How can a binder cover a patch of greasy side chains without stranding the charged and polar groups scattered among them? That is the problem posed by this site on archaeal ribonuclease P protein component 1, part of an enzyme that trims precursor tRNA. The site consists mostly of beta strands, where valine and leucine lie alongside arginine, glutamate, serine and threonine.

The target sequence, which may be a single domain, is: MHELTGLRVRVVLATDGGMIGMEGTVMNETRETLVIEDGHERIVPKRGTTFEFTLDDGSTSVLEGDAIAYRPEDRIKRAGDHRRRSRG

The starting binder is a nanobody of 120 residues: QVQLQESGGGLVQAGGSLRLSCAASGSTSSILVVGWYRQAPGKEREQVAGINRAGTTGYADSVKGRFTISRDNDTVYLQMNSLKPEDTAVYYCAALARSPRNPELSPWYWGQGTQVTVSS

In silico complex, binder last:
Amino acid sequence: MHELTGLRVRVVLATDGGMIGMEGTVMNETRETLVIEDGHERIVPKRGTTFEFTLDDGSTSVLEGDAIAYRPEDRIKRAGDHRRRSRG
Amino acid sequence: QVQLQESGGGLVQAGGSLRLSCAASGSTSSILVVGWYRQAPGKEREQVAGINRAGTTGYADSVKGRFTISRDNDTVYLQMNSLKPEDTAVYYCAALARSPRNPELSPWYWGQGTQVTVSS
Repeated sequence: MHELTGLRVRVVLATDGGMIGMEGTVMNETRETLVIEDGHERIVPKRGTTFEFTLDDGSTSVLEGDAIAYRPEDRIKRAGDHRRRSRG
Repeated sequence: QVQLQESGGGLVQAGGSLRLSCAASGSTSSILVVGWYRQAPGKEREQVAGINRAGTTGYADSVKGRFTISRDNDTVYLQMNSLKPEDTAVYYCAALARSPRNPELSPWYWGQGTQVTVSS
């Protein structure tokens, strides 16, 4: 679970209270942010934010934004080979 | 598995305070986030506060400055000050925890809820 664009996302913890409970679709990802669409685009910082993603099979997974505060391609390199790791 | 036991709800006058407790048991080391949610009659459930393993906290704008979430070991507290009638709801403790059988999954575990009633 390392490609976030297109996934349904919910903000379950954020230091900015206006973002708590925000839901939408991930439209873009930068080093420090996710861009989430819920009628309009909102830029959500990764640091200090916990995200709950809905996967294609309907299950959910959680990522701490601090752990993914780099570009998507860099996240894949830091996470390593998924087949060799038991956790993402 | 994680089990959550809430306590501390009750009736209080506007402007008063209550402290809710959420005692976690079971596989508590797998907990990633604990949150407090509330649901008033006829309304959707909303998150009011949360805390992660690192101690990062977050609050809904409607309660910021009035509610404080904290954790002591496996117990999470919600201190609710300056209560308003609009805070009347059933309050639920919820924990987001990593599944040991499938570490990519993080199911939610819910307490039974505790009623908070704020009279004017």

Residues are numbered sequentially along each chain, not by an antibody scheme, and CDR1, CDR2 and CDR3 are the nanobody's variable loops. All structures here are computed, and each outcome is inferred from a score for the predicted interface, with nothing measured. Every variant makes one swap in the binder and is compared with the working design, the best one so far.

## Asn52 to glycine

What happens when N52G removes a side chain from CDR2?

The variant is about level with the starting design by the score, and the swap is not kept. Binder Asn52 rests against target Leu13, whereas glycine only grazes it. Elsewhere, binder Asp61 is no longer close to the like charge of target Asp16. Either the asparagine contributes little, or the lost contact and the eased repulsion offset each other.

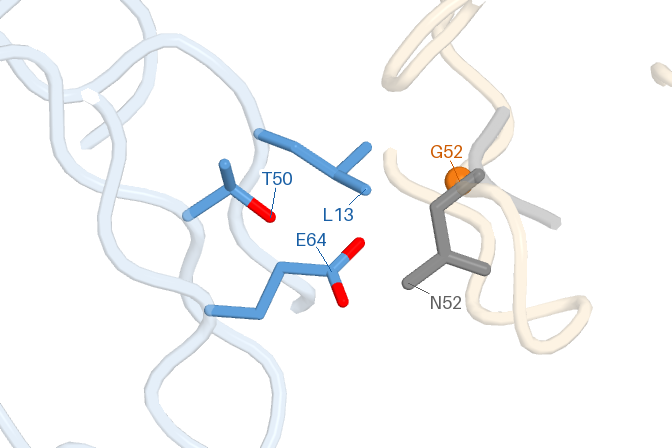
N52G is shown near target Leu13, Thr50 and Glu64, with the old side chain gray, the new one orange and target residues blue. The close-ups each come from a single predicted structure, whose polar contacts are dashed; some don't hold up in repeat predictions, and the text doesn't count them.

## Gly50 to glutamate

How does G50E, which adds a negative charge to CDR2, fare?

It is inferior by the score. Binder Gly50 lies just within reach of target Leu13, and with glutamate there the complex has no reliable predicted arrangement. Plausibly the side chain is too long for the space, or its carboxylate sheds water beside a leucine that offers no polar partner.

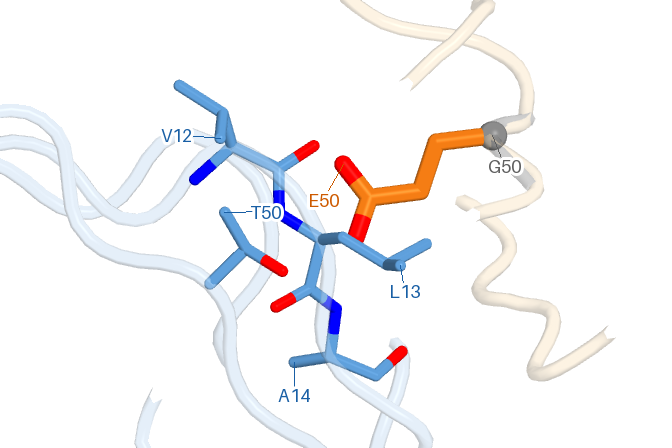
G50E is laid onto the earlier design's pose, beside target Val12, Leu13, Ala14 and Thr50.

## Trp108 to arginine

What comes of trading an aromatic ring for a positive charge with W108R in CDR3?

This variant is superior by the score and becomes the working design. Binder Trp108 lies against target Val12 and Glu52 and hydrogen bonds to the glutamate. Arginine instead forms a salt bridge with Glu52, a pairing of opposite charges that appears to outweigh the nearby positive charge of target Arg10.

The surroundings adjust too. Binder Gln47 now contacts target Val12, and binder Ser106 gains hydrogen bonds to target Thr60, including one between the two backbones. Binder Val33 loses its contact with target Thr50.

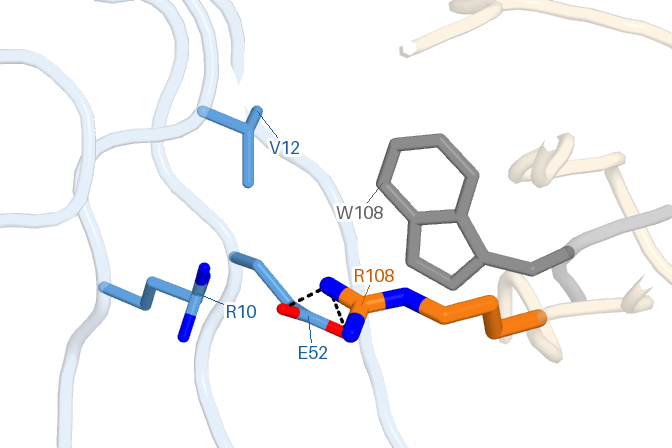
W108R is shown with target Arg10, Val12 and Glu52.

## Leu32 to phenylalanine

What is the effect of L32F, a larger nonpolar residue in CDR1?

By the score, the result is inferior. Binder Leu32 sits against target Val62, a natural match between two aliphatic side chains. The phenylalanine variant cannot be placed on the target with confidence. Both residues are hydrophobic, so the likelier difficulty is the size and rigid shape of the ring.

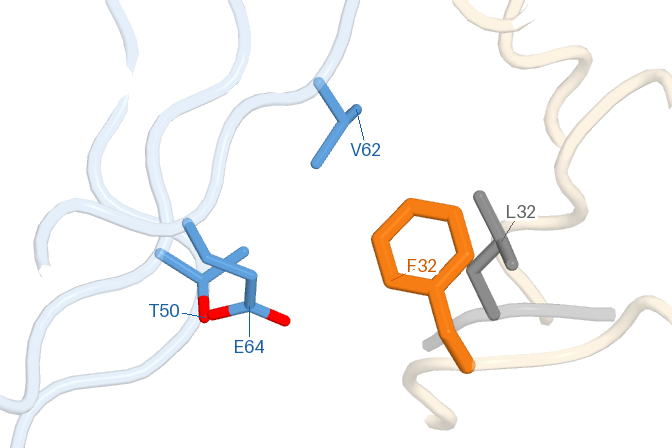
L32F is shown with target Thr50, Val62 and Glu64.

## Arg108 to methionine

How does R108M compare, with a side chain that is long and flexible but neutral?

It is far inferior by the score. Methionine removes the repulsion between binder Arg108 and target Arg10, but it cannot form the salt bridge with target Glu52, and no dependable binding geometry emerges. Length and flexibility alone do not seem to replace the charged tip.

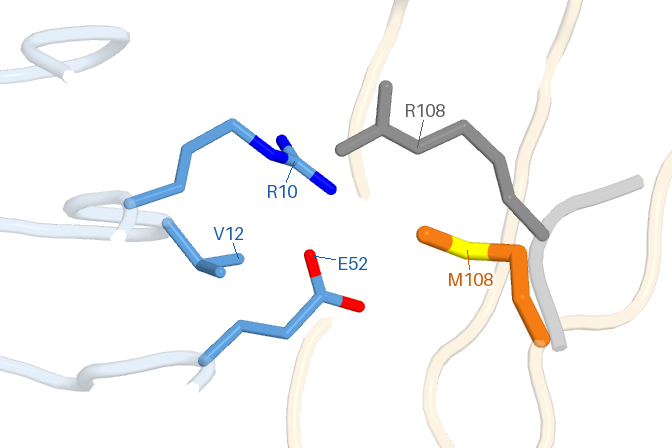
R108M is shown with target Arg10, Val12 and Glu52.

## Gly58 to leucine

What does G58L do by adding a branched hydrocarbon to CDR2?

The score marks this variant as far inferior. Binder Gly58 skims target Leu13, Ala14 and Ile20, a nonpolar group that should suit leucine chemically. Yet the variant's placement is uncertain. The chains may approach too closely here to admit a sizeable side chain.

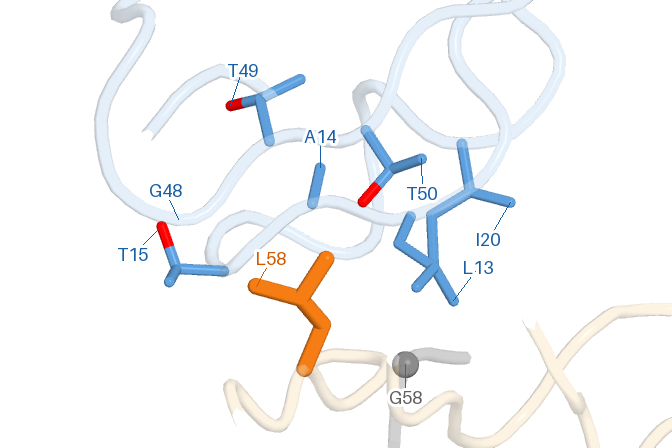
G58L is shown among target residues including Leu13, Ala14, Thr15 and Ile20.

## Arg108 to glycine

What if R108G strips this CDR3 side chain away entirely?

The variant is inferior by the score. Glycine keeps no consistent contact with the target, so both the salt bridge to target Glu52 and the repulsion from target Arg10 disappear. The outcome suggests that the attraction is worth more than the repulsion costs. The contacts do not explain why glycine is less damaging than methionine.

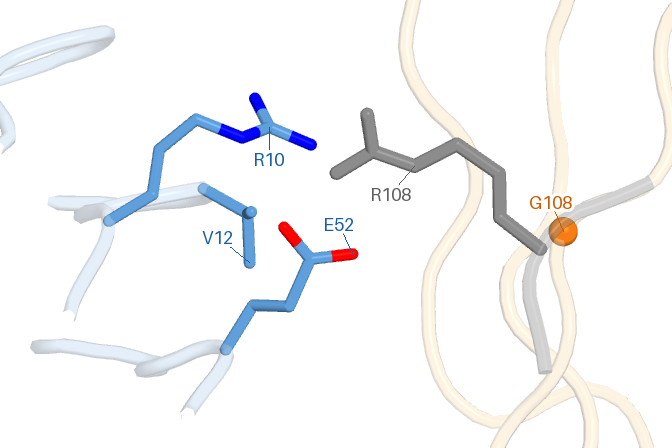
R108G is shown with target Arg10, Val12 and Glu52.

## Gly50 to tyrosine

Where does G50Y, an aromatic swap in CDR2, leave the design?

It comes out far inferior by the score. The light touch of binder Gly50 on target Leu13 gives way to a complex with no trustworthy orientation. Tyrosine is neutral yet does worse than glutamate, which points to bulk as a problem the two share.

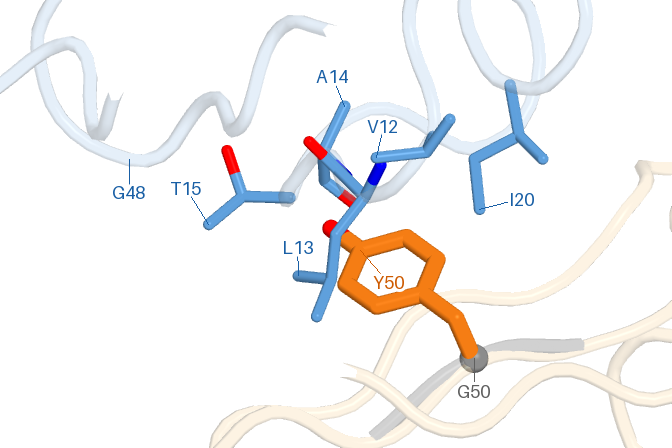
G50Y is laid onto the earlier design's pose, near target residues including Val12, Leu13, Ala14 and Ile20.

## Gly58 to arginine

How does CDR2 respond to the positive charge of G58R?

This variant is far inferior by the score. Binder Gly58 only brushes target Leu13, Ala14 and Ile20, and with arginine the prediction does not settle on a convincing complex. Those neighbors offer nothing to a charge, but leucine also fares badly here, so crowding is the simpler inference.

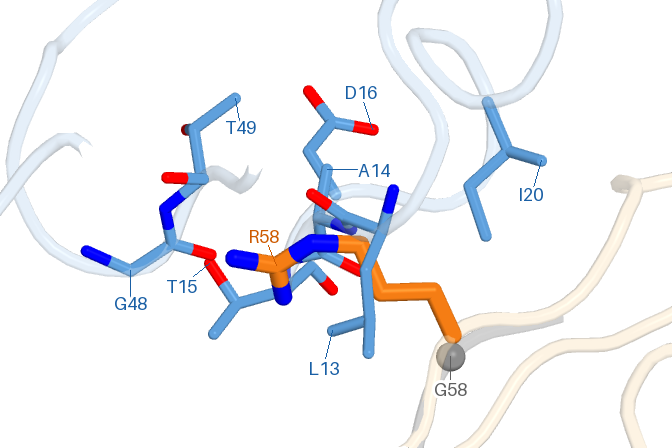
G58R is laid onto the earlier design's pose, near target residues including Leu13, Ala14, Asp16 and Ile20.

## Gly58 to glutamate

And what of the opposite charge, G58E?

By the score it is far inferior. The glycine's faint contacts with target Leu13, Ala14 and Ile20 again give way to an uncertain placement. Nonpolar, positive and negative side chains all suffer at binder position 58. Size is probably the issue, although the backbone may also need a conformation that glycine adopts most easily.

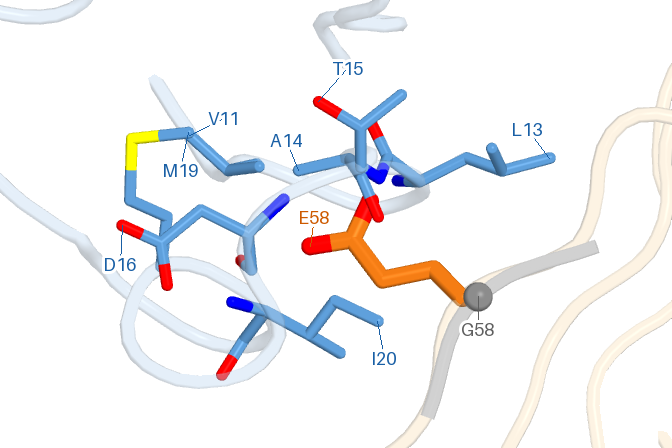
G58E is laid onto the earlier design's pose, near target residues including Leu13, Ala14, Asp16 and Ile20.

## Tyr59 to histidine

What follows from Y59H, which puts a smaller ring in CDR2?

The variant is superior by the score, so the working design now carries W108R/Y59H. Binder Tyr59 makes only glancing contact with target Gly17 and Ile20, and histidine does the same. The contacts leave this improvement unexplained.

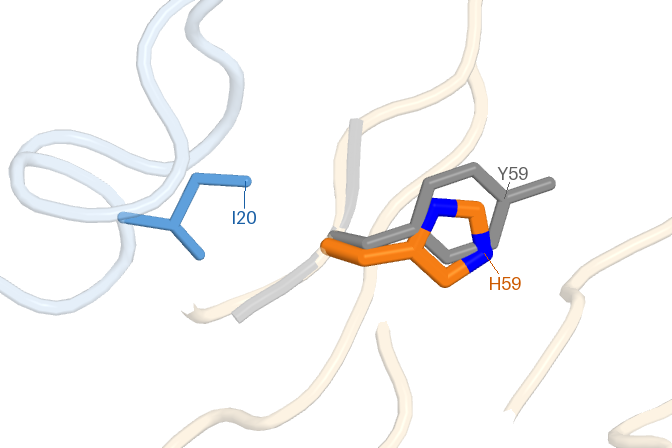
Y59H is shown with target Ile20.

## Arg108 to tyrosine

How does R108Y perform, with a ring and a hydroxyl in place of the charge?

It proves far inferior by the score. Binder Tyr108 hydrogen bonds to both target Arg10 and Glu52 and lies against the glutamate, but the salt bridge is gone. Binder Val33 regains target Thr50, while binder Gln47 loses target Val12 and binder Leu96 loses target Glu52.

These contacts do not readily account for so large a drop. Still, arginine outperforms all four neutral residues seen here, which suggests that charge pairing matters more than added hydrogen bonds.

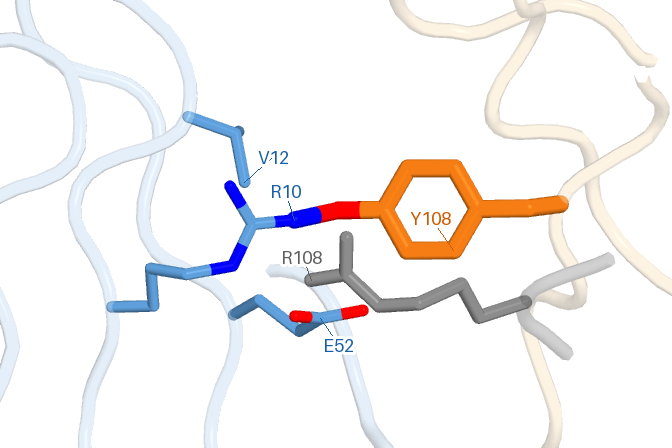
R108Y is shown with target Arg10, Val12 and Glu52.

## Gly50 to alanine

What difference does the single methyl group of G50A make?

The score is essentially unchanged, and the working design keeps glycine. Binder Gly50 grazes target Val12 and Leu13, while alanine makes fuller contact with both. Together with the glutamate and tyrosine variants, this implies room for a methyl but not for a large group. It also shows that extra packing need not improve a prediction.

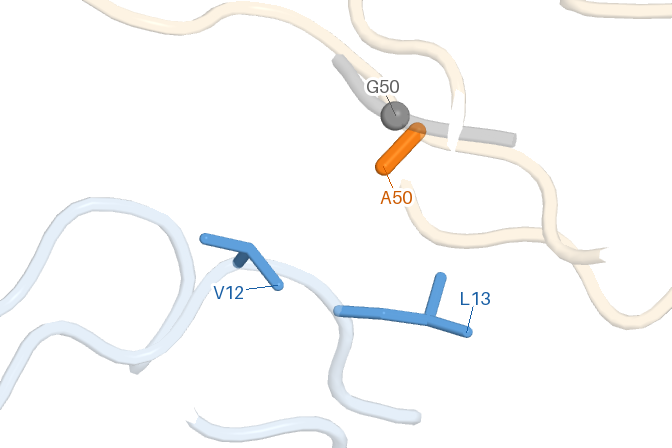
G50A is shown with target Val12 and Leu13.

## Asn52 to tryptophan

What happens when N52W brings the largest side chain into CDR2?

The outcome is far inferior by the score. Binder Asn52 rests on target Leu13, but the tryptophan variant has no well-defined position on the target. Since glycine is tolerated here, losing the asparagine is unlikely to be the cause. More probably the double ring does not fit.

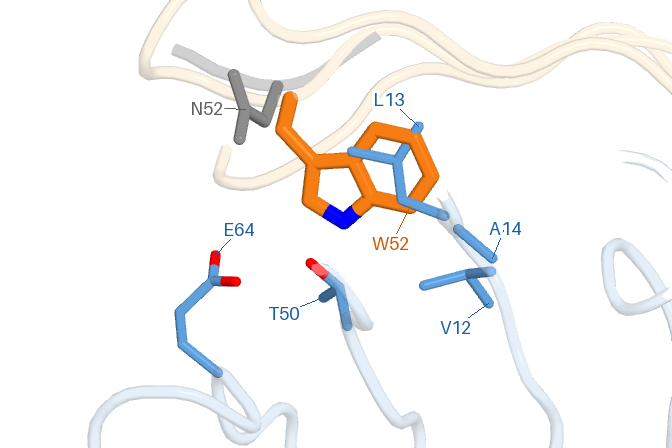
N52W is laid onto the earlier design's pose, beside target Val12, Leu13, Ala14, Thr50 and Glu64.

## Leu105 to tyrosine

How does L105Y, an aromatic replacement in CDR3, turn out?

It is inferior by the score. Binder Leu105 contacts target Ser59. Tyrosine retains that contact, reaches target Leu55 and hydrogen bonds to target Asp57. These additions look favorable and do not explain the decline, a reminder that more contacts need not mean stronger predicted binding.

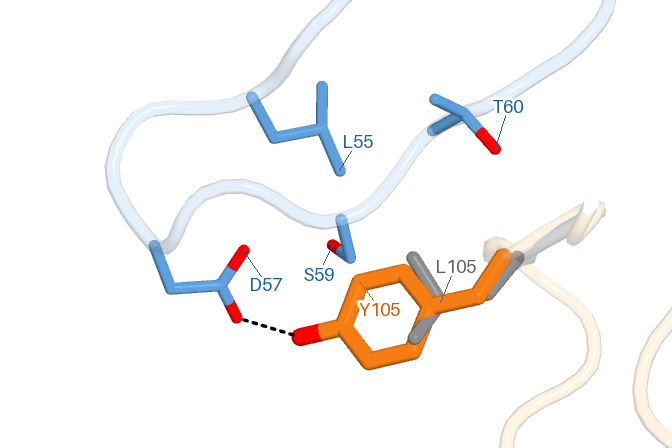
L105Y is shown with target Leu55, Asp57, Ser59 and Thr60.

## Leu96 to phenylalanine

What results from enlarging a nonpolar CDR3 side chain with L96F?

By the score this variant is superior, and the swap joins the working design. Binder Leu96 lies against target Val12, Glu52 and Val62. Phenylalanine keeps all three and extends to target Thr60, although binder Ser106 gives up one hydrogen bond to that threonine. The broad ring probably covers this stretch of strands more completely. The same substitution is unfavorable at binder position 32, also beside Val62, so local space seems to matter as much as hydrophobicity.

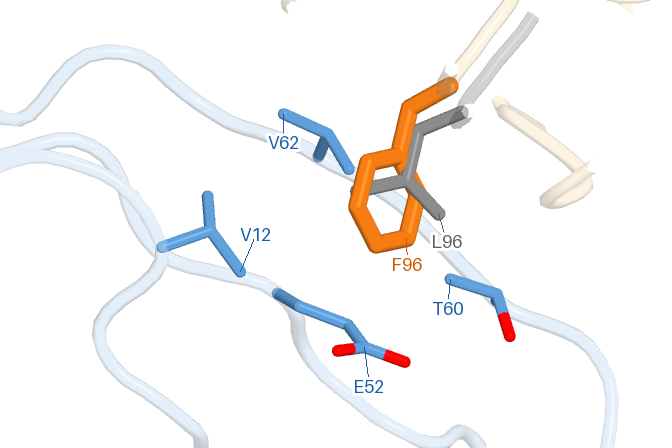
L96F is shown with target Val12, Glu52, Thr60 and Val62.

## Gly55 to aspartate

What is the effect of the negative charge that G55D places in CDR2?

The two designs are roughly equal by the score, and the swap is not carried forward. Neither glycine nor aspartate at binder position 55 makes lasting contact with the target. This position probably faces solvent, where a charge is easily accommodated but has no partner on the target.

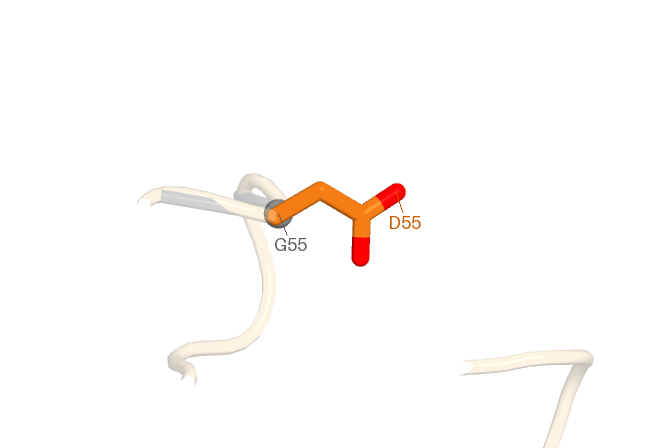
G55D is shown with no target residue close enough to be drawn.

## The best design

The best design carries W108R/Y59H/L96F. It is far superior to the start by the score, though confidence in its predicted interface is only moderate.

Its sequence is: QVQLQESGGGLVQAGGSLRLSCAASGSTSSILVVGWYRQAPGKEREQVAGINRAGTTGHADSVKGRFTISRDNDTVYLQMNSLKPEDTAVYYCAAFARSPRNPELSPRYWGQGTQVTVSS

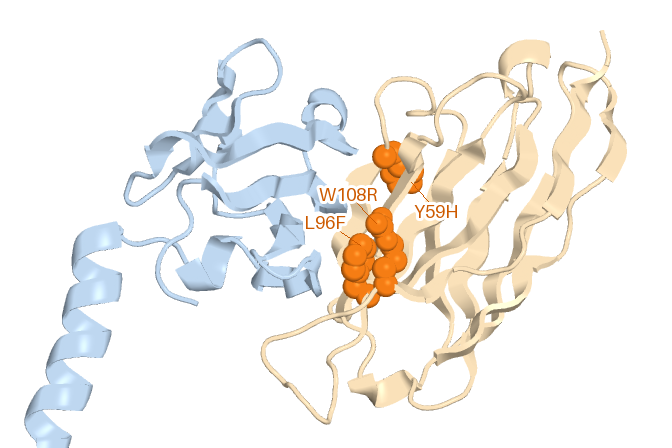
The whole final complex is shown with the target pale blue, the binder pale orange and the side chains that differ from the start as orange spheres.

## What this target asks of a binder

In CDR3, the predictions favor arginine at binder position 108, paired with target Glu52, and phenylalanine at 96, spread across target Val12, Glu52, Thr60 and Val62. They also favor histidine over tyrosine at binder position 59, for no evident structural reason, and leucine over the aromatic residues tried at 32 and 105.

Other contacts support the modelled interface but are untested by swaps. Binder Glu104 and Ser106 make hydrogen bonds involving the backbone along target Thr60 to Val62. In the framework, binder Gln47 and Asp61 hydrogen bond to the backbones of target Val12 and Gly18, respectively.

Where CDR2 passes over target Leu13, the predictions favor small residues: glycine or alanine at binder position 50, asparagine or glycine at 52, and glycine at 58. They argue against bulk at these three positions, and against giving up the positive charge that faces target Glu52.